# Designing a minibinder against Psb28

The target is Psb28, an assembly factor of photosystem II. The site on it combines the exposed edge of a β-strand, the face of a neighbouring helix and a loop that follows that helix.

Target sequence: MGAMAEIQFIRGINEEVVPDVRLTRARDGSSGQAMFYFDNPKIVQEGNLEVTGMYMVDEEGEIVTRDVNAKFINGQPVAIEATYTMRSPQEWDRFIRFMDRYAASHGLGFQKSENS

Starting binder, 72 residues: QKSVSIESVEVDGELFVILRMISKGGKISGSIEEFDELVEELIEKYGLEIVSIEMEFTPSSFEFEATMKPKQ

Folding the sequences together gives this model.
């Protein structure tokens, strides 16, 4: 059994849609910012738009960000963007450990495109 | 399962060197170490300094980009 790492918008409920994650890193490595983009995540499909946070949960505990916003097209929610700001090398390293576990659990970086 | 490219571009008379790496499979932490090593090699070889570092983790690949410029 591999290590379990999950992303949740409601505590205890795993978000099954795998996001694109974009990181920017300060040149000295002391800080960084991760932006998560979830295309049509399950919580949006279920109509729960009062999302107030994102929980990154693994064996070390949880990482929380409150910078979570729904995106709309023609008045319809289609995506969630979340931003997590890392303010120290320790937070960066902790985040990367979470990402390693999450990628292993959900196949991030290993999935082959089925179509071009 | 890894590709690396290096290019130089000029923007408003200022020279930039851009390193890109794409990898598939493996750990994110391992890919970051590999990328950091390539960045350090370029900095030492060509006397560069970092302007920005961006990374993208998608279901299909890990993508890395460092934008650098000559020191001073």
């Amino acid at each position: 059994m591999g290590a379990m790492a999950e992303i949740q918008f409601i505590r205890g409920i795993n978000e099954e849609v795998v996001p694109d994650v974009r990181l920017t890193r300060a040149r000295d490595g002391s800080s960084g910012q991760a932006m998560f983009y979830f295309d049509n995540p399950k919580i949006v499909q279920e109509g729960n738009l009062e999302v107030t946070g994102m929980y990154m949960v693994d064996e070390e505990g949880e990482i929380v960000t409150r910078d979570v916003n729904a995106k709309f097209i023609n008045g319809q929610p289609v995506a969630i963007e979340a931003t997590y700001t890392m303010r120290s090398p320790q937070e960066w390293d902790r985040f990367i450990r979470f990402m390693d576990r999450y990628a292993a659990s959900h196949g991030l970086g290993f999935q082959k495109s089925e179509n071009s | 399962q890894k590709s690396v490219s290096i290019e130089s571009v000029e923007v408003d008379g200022e020279l930039f060197v851009i390193l890109r790496m794409i990898s598939k499979g493996g750990k994110i932490s391992g890919s970051i170490e590999e990328f950091d090593e390539l960045v350090e090699e370029l900095i030492e070889k060509y006397g560069l300094e970092i302007v920005s570092i961006e990374m993208e983790f998608t279901p299909s690949s890990f993508e890395f980009e460092a934008t650098m410029k000559p020191k001073q």

The binder's third strand pairs with the target backbone at Val21, Leu23 and Arg25. Its first helix meets target Ile96, Met99 and Asp100, while binder Pro59 and Phe62 lie against the target loop around Leu108 and Gly109.

All structures and effects described here come from computation, and none has been measured in an experiment. Each step makes replacements in the binder and is compared with the reference, the best design up to that point.

## The turn beside the target loop

The first step, Ile53Val/Pro59Arg, gives a far lower predicted affinity. Val53 keeps the original contacts with target Arg25. Arg59, however, gives up proline's packing against target Leu108 and Gln111 and its backbone hydrogen bonds to Phe110 and Gln111. The binder shifts, and its Ile28 leaves target Met99 and Asp100 for Ala103 and Leu108. The disturbance may start at the turn, though the paired replacements leave that open.

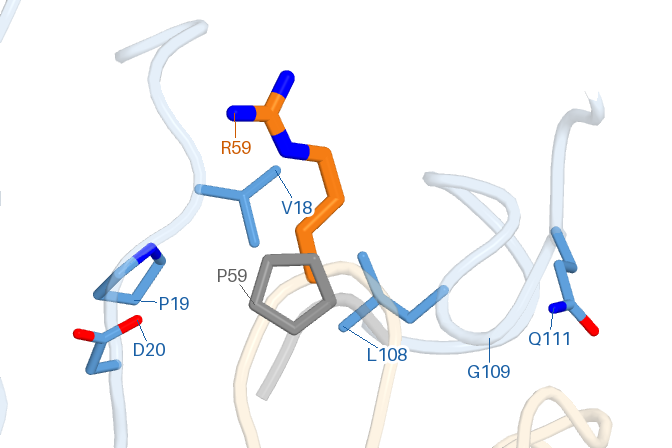
Pro59Arg near target Val18, Leu108, Gly109 and Gln111, with the old side chain gray, the new one orange and target residues blue. Only one of the repeated predictions is pictured each time, with dashes for its possible hydrogen bonds; the discussion ignores those that don't recur across predictions.

With Glu54His/Ser61Gln/Phe62Glu, predicted affinity is lower. His54 gains contact with target Thr24, and Gln61, like the serine, only grazes Gly109. Glu62 loses the phenyl ring's contact with target Leu108, from which binder Pro59 also withdraws. A carboxylate is poor cover for a leucine, which plausibly contributes.

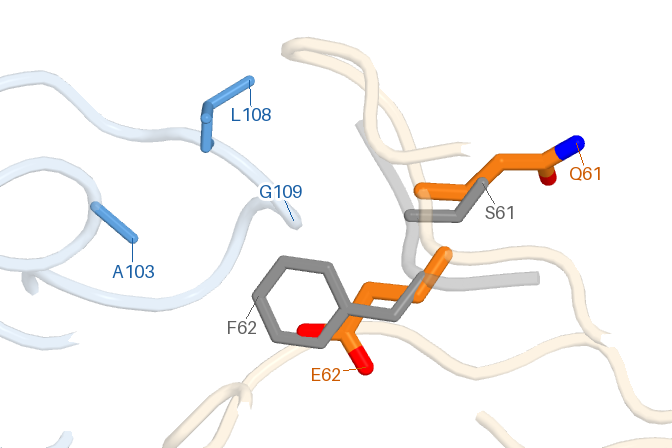
Phe62Glu and Ser61Gln beside target Ala103, Leu108 and Gly109.

## The first helix and the paired strand

Ile32Ser/Thr58Leu makes predicted affinity far lower, and the complex can no longer be modelled with confidence. In the reference, Ile32 rests on target Ile96, while Thr58 touches target Asp20 and bonds to the Gly109 backbone. Serine offers little hydrophobic surface and leucine is less suited to a strand than threonine, but these are only possible causes.

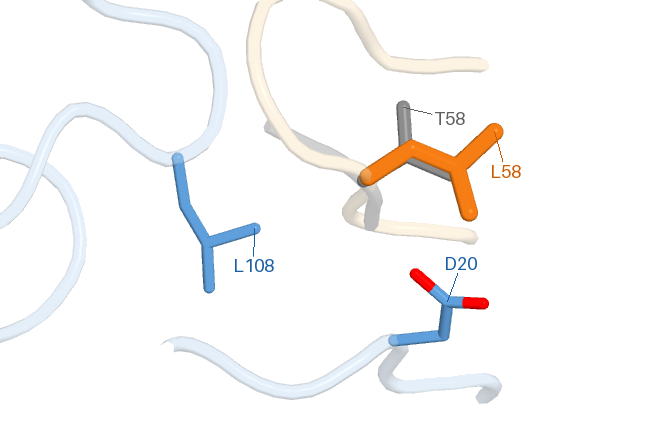
Thr58Leu with target Asp20 and Leu108.

Predicted affinity is also far lower for Ile28Val/Asp36Leu/Ser61Thr, again without a reliable binding position. Valine shortens the side chain that meets target Met99, and leucine cannot make Asp36's salt bridge to target Arg25. Ser61 has little contact to lose, so the other two replacements are the likelier causes.

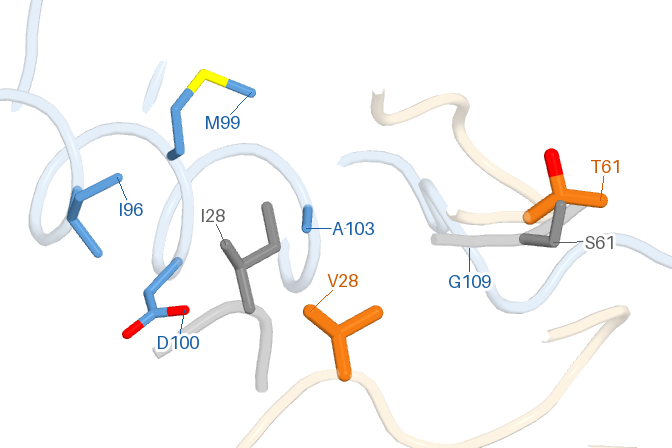
Ile28Val and Ser61Thr, laid onto the earlier design's pose, with target Met99, Asp100 and Gly109.

Ile32Glu/Glu56Asp results in a far lower predicted affinity. The new contacts look attractive: Glu32 forms a salt bridge with target Arg25 and a hydrogen bond with Trp92, and Asp56 pairs with target Arg22, whereas Glu56 sat near the like-charged Asp20. But the hydrophobic contact with target Ile96 disappears, as do the bonds from binder Gly25 and Thr58 to target Gly109. The added polar contacts apparently cannot make up for these losses.

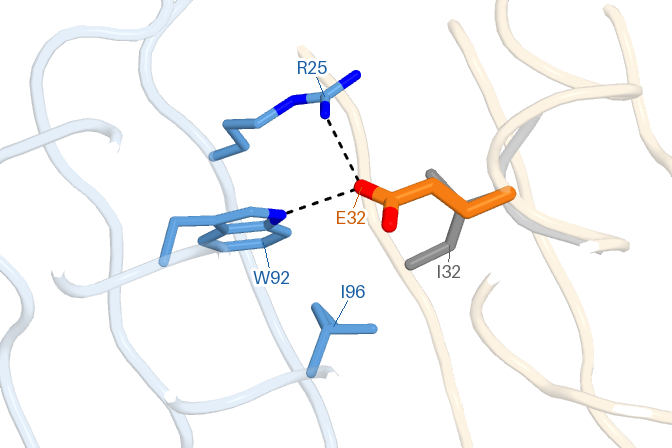
Ile32Glu among target Arg25, Trp92 and Ile96.

Ile53Val/Lys71Ala leaves predicted affinity essentially unchanged, and the reference stays. Valine, β-branched like isoleucine, preserves both strand pairing and side-chain contact with target Arg25. Position 71 makes no lasting contact in either form. This suggests that Pro59Arg was the costly part of the first step.

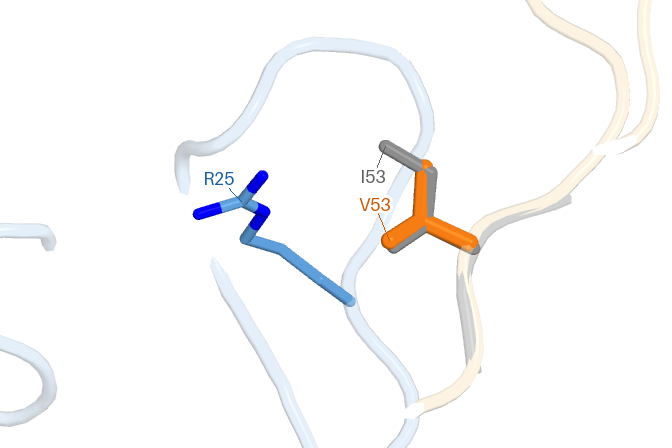
Ile53Val against target Arg25.

For Ile28Leu/Met55Phe, predicted affinity is far lower. Leu28 still reaches target Met99 and Asp100, and Phe55 retains methionine's partners, target Leu23 and Trp92. Only the contact of binder Thr58 with target Asp20 is lost, so the contacts explain little. A rigid ring or differently branched chain may simply fit less well.

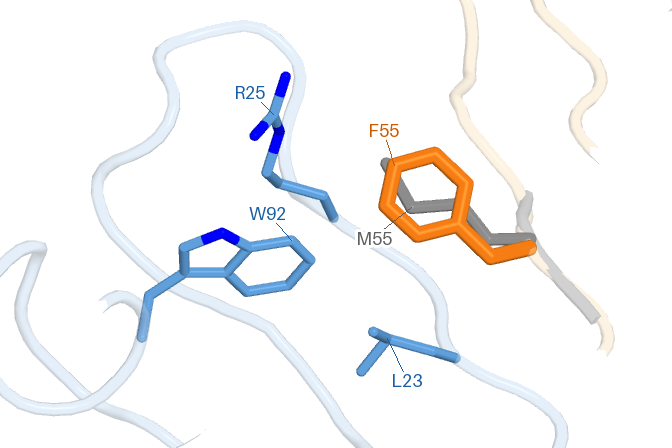
Met55Phe with target Leu23, Arg25 and Trp92.

Ile28Leu/Glu54Asp/Phe57Trp likewise gives a far lower predicted affinity. Positions 28 and 54 keep their partners. Phe57 lay against target Val21 and Leu23, while the larger tryptophan leaves Leu23 and spreads to Val18, Met99, Tyr102, Ala103 and Leu108. Meanwhile, binder Gly25 and Thr58 lose their backbone bonds to target Gly109. The indole may be crowding the loop, so more contact need not mean a better fit.

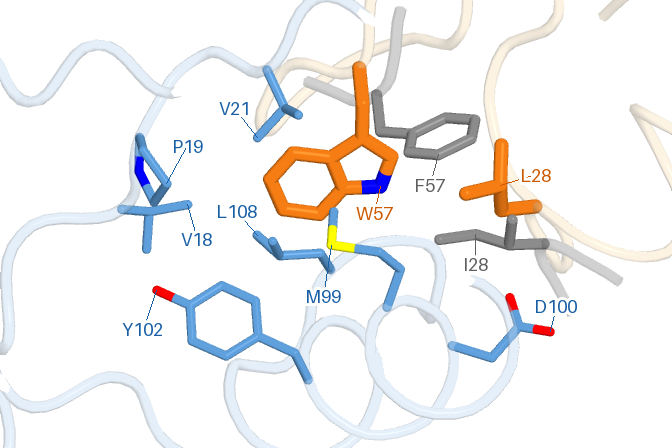
Phe57Trp and Ile28Leu with target Val21, Met99, Asp100, Tyr102 and Leu108.

## The strand face near target Arg22

After Glu54Arg/Phe62Tyr, predicted affinity is far lower, and the binder's placement is uncertain. Glu54 only brushes target Leu23 and Thr24, but an arginine there would bring positive charge near target Arg22. Tyrosine adds a hydroxyl to the ring that covers target Leu108. Either could interfere, and the model cannot say which.

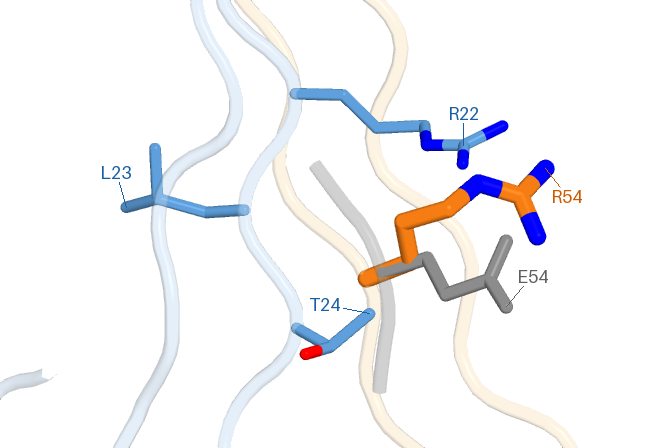
Glu54Arg, laid onto the earlier design's pose, beside target Arg22, Leu23 and Thr24.

Ile53Val/Glu56Leu/Ser61Arg gives a higher predicted affinity and becomes the reference. Leu56 removes the negative charge near target Asp20 and lies against Arg22, whose long side chain offers some nonpolar surface. Val53 keeps its backbone bond to target Arg25, and Arg61 only skims Gly109 and Ser113. Binder Ile28 and Pro59 gain contacts with target Ala103 and Val18, respectively. Glu56Leu offers the clearest chemical explanation, although it is not tested alone.

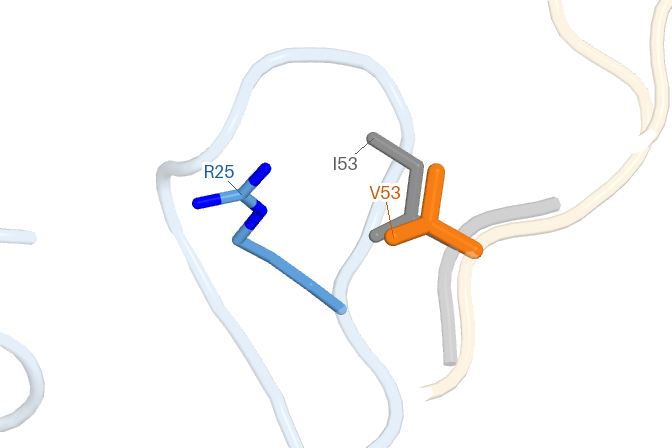
Ile53Val beside target Arg25.

Against this new reference, Lys24Leu/Glu54Gly has a lower predicted affinity. Position 24 stays marginal to target Gly109. Glu54, however, now forms a salt bridge with target Arg22 and touches Thr24, and glycine surrenders the bridge and most of that contact. Its flexibility may also loosen the strand, and binder Pro59 does lose its bond to target Gln111.

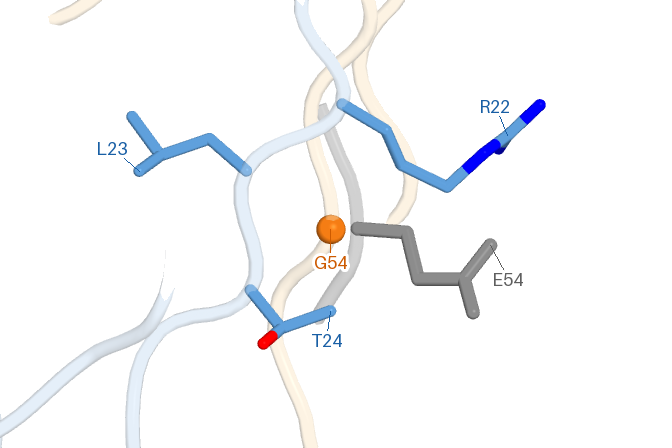
Glu54Gly opposite target Arg22, Leu23 and Thr24.

## Around target Asp100 and Leu108

Predicted affinity is lower with Ser29Val/Pro59Arg. Ser29, near the start of the binder helix, hydrogen-bonds to target Asp100 through both backbone and side chain, whereas valine merely touches it. Arg59 keeps contact with target Val18 and backbone bonds to Gly109 and Phe110, but lets go of Leu108 and Gln111. Both replacements remove interactions, so this step cannot separate them.

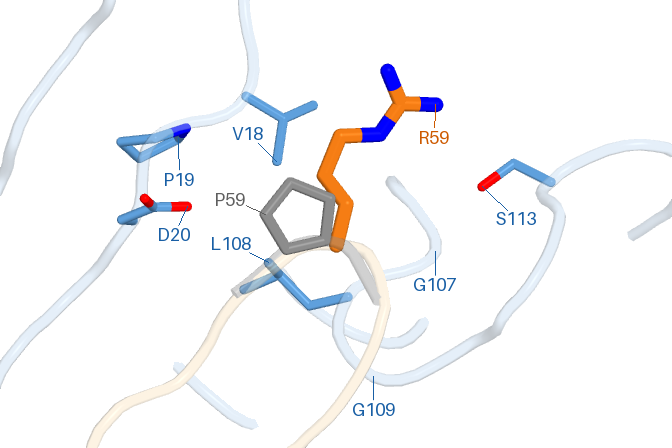
Pro59Arg with target Val18, Asp20, Leu108 and Gly109.

Ile28Leu/Ser29Thr also lowers predicted affinity. Leu28 keeps target Met99 but loses Ala103 and the backbone bond to Asp100. Thr29 fails to reproduce serine's hydrogen bonds despite having a hydroxyl, and binder Lys27 loses touch with target Asp100. The acid seems to need a precise geometry at the helix tip, which even conservative replacements can upset.

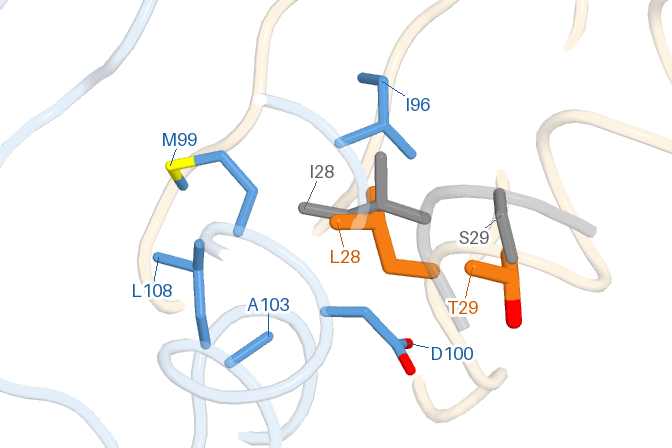
Ile28Leu and Ser29Thr facing target Ile96, Met99, Asp100 and Ala103.

The step Ile50Leu/Phe57Trp/Phe62Met yields a lower predicted affinity. Leu50 still touches target Arg27 but loses a backbone hydrogen bond to it. Trp57 adds target Met99 and Leu108 to its partners, while Met62 leaves Leu108 and scarcely reaches Gly109. Binder Pro59 loses its bonds to target Gly109 and Gln111. As before, tryptophan at 57 coincides with poorer pairing to the loop.

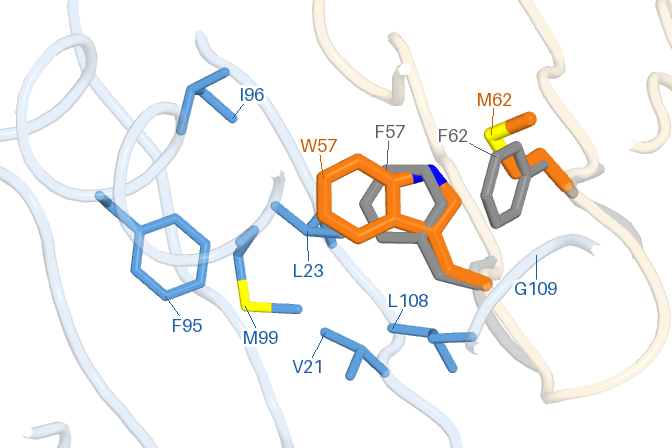
Phe57Trp and Phe62Met with target Val21, Leu23, Met99, Leu108 and Gly109.

With Ser31Leu/Pro59Arg, predicted affinity is higher, and both replacements enter the reference. Position 31 has no stable target contact before or after. Arg59 again holds target Val18, Gly109 and Phe110 while releasing Leu108 and Gln111, and binder Ile28 loses target Ala103. The contacts do not explain the gain, though leucine may stabilize the binder helix. The comparison with Ser29Val/Pro59Arg points to the partner replacement as the difference, and shows that the effect of a step containing Arg59 depends on its context.

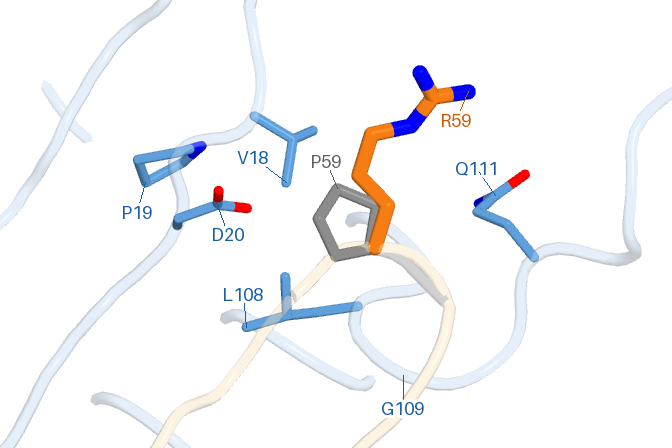
Pro59Arg near target Val18, Asp20, Leu108, Gly109 and Gln111.

## The two ends of the paired strand

Ser29Arg/Ile32Gln/Val53Trp brings predicted affinity lower. Arg29 abandons the hydrogen bonds to target Asp100 and approaches the like-charged Arg97. Gln32 exchanges hydrophobic contact with target Ile96 for a hydrogen bond to Trp92, much as glutamate did. Trp53 keeps valine's contacts with target Arg25, so the helix replacements are the more evident liabilities.

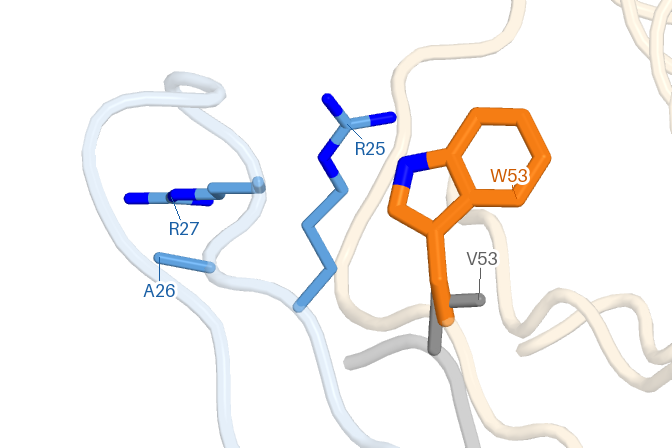
Val53Trp alongside target Arg25, Ala26 and Arg27.

Predicted affinity holds about level with Gly25Asp/Arg59Glu, which is not carried forward. Binder positions 25 and 58 lose their backbone bonds to target Gly109, but binder Gly26 forms one. Glu59 keeps target Val18, adds Leu108 and trades its bonds with Gly109 and Phe110 for one with Gln111. Tolerance of this charge reversal suggests that positive charge at 59 is not essential.

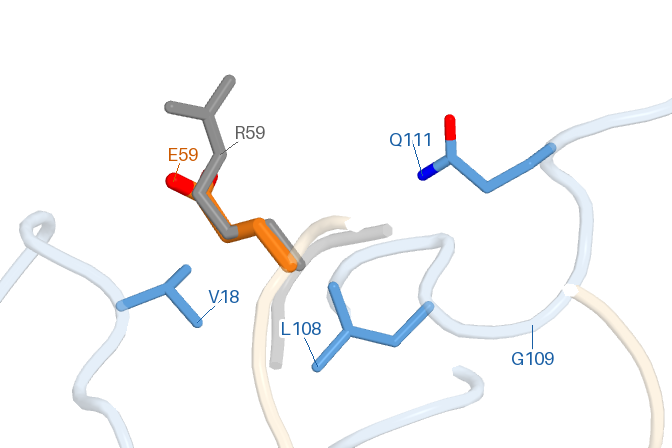
Arg59Glu with target Val18, Leu108, Gly109 and Gln111.

Gly26Glu/Phe57Leu/Thr58Arg has a lower predicted affinity. Position 26 remains at the fringe of target Phe110, and Leu57 keeps Val21 and Leu23. Arg58 loses threonine's contact with target Asp20, which instead forms a salt bridge with binder Arg59. The cause is unclear, but leucine may fill the space less fully than phenylalanine, or the binder loop may need glycine's flexibility.

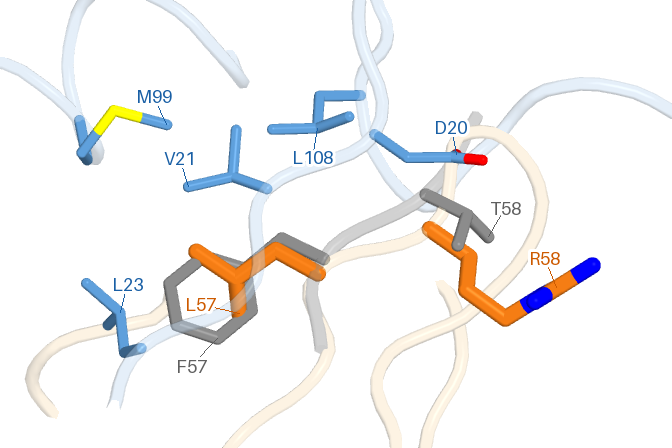
Phe57Leu and Thr58Arg with target Asp20, Val21, Leu23, Met99 and Leu108.

## What the target asks of a binder

The best design carries Ser31Leu/Ile53Val/Glu56Leu/Pro59Arg/Ser61Arg. Its predicted affinity is far higher than that of the starting design, and its interface is modelled with confidence.

Final sequence: QKSVSIESVEVDGELFVILRMISKGGKISGLIEEFDELVEELIEKYGLEIVSVEMLFTRSRFEFEATMKPKQ

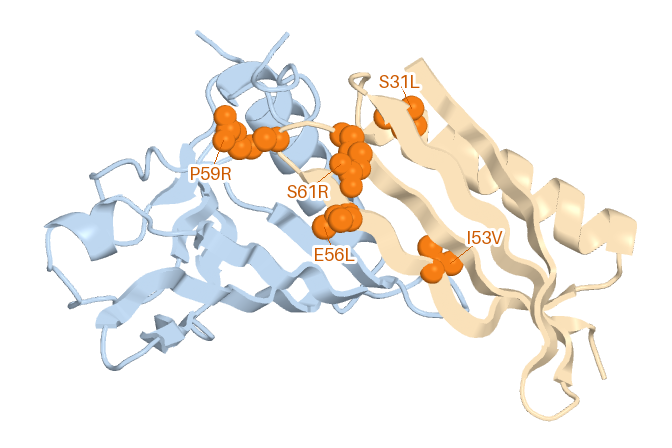
The whole final complex, with the target pale blue, the binder pale orange and the side chains that differ from the start as orange spheres.

The predictions favor a binder strand that pairs with target Val21, Leu23 and Arg25 and keeps backbone bonds to the loop at Gly109. Along it, they favor valine or isoleucine at 53, methionine at 55 against target Leu23 and Trp92, and phenylalanine at 57. Toward target Arg22, the preferred combination is glutamate at 54 and leucine at 56, which keeps a salt bridge without placing an acid beside target Asp20. Phenylalanine at 62 covers target Leu108, while position 59 accepts different side chains in the right context.

On the binder helix, the predictions favor isoleucines at 28 and 32 against target Met99 and Ile96, serine at 29 to hydrogen-bond with target Asp100, and aspartate at 36 opposite target Arg25.

Because replacements come in groups, these preferences are inferences. The predictions weigh most consistently against polar residues at 32, tryptophan at 57, and replacing Ile28, Ser29, Glu54 or Phe62. New salt bridges and larger side chains are not expected to help when they come at the cost of hydrophobic fit or backbone pairing.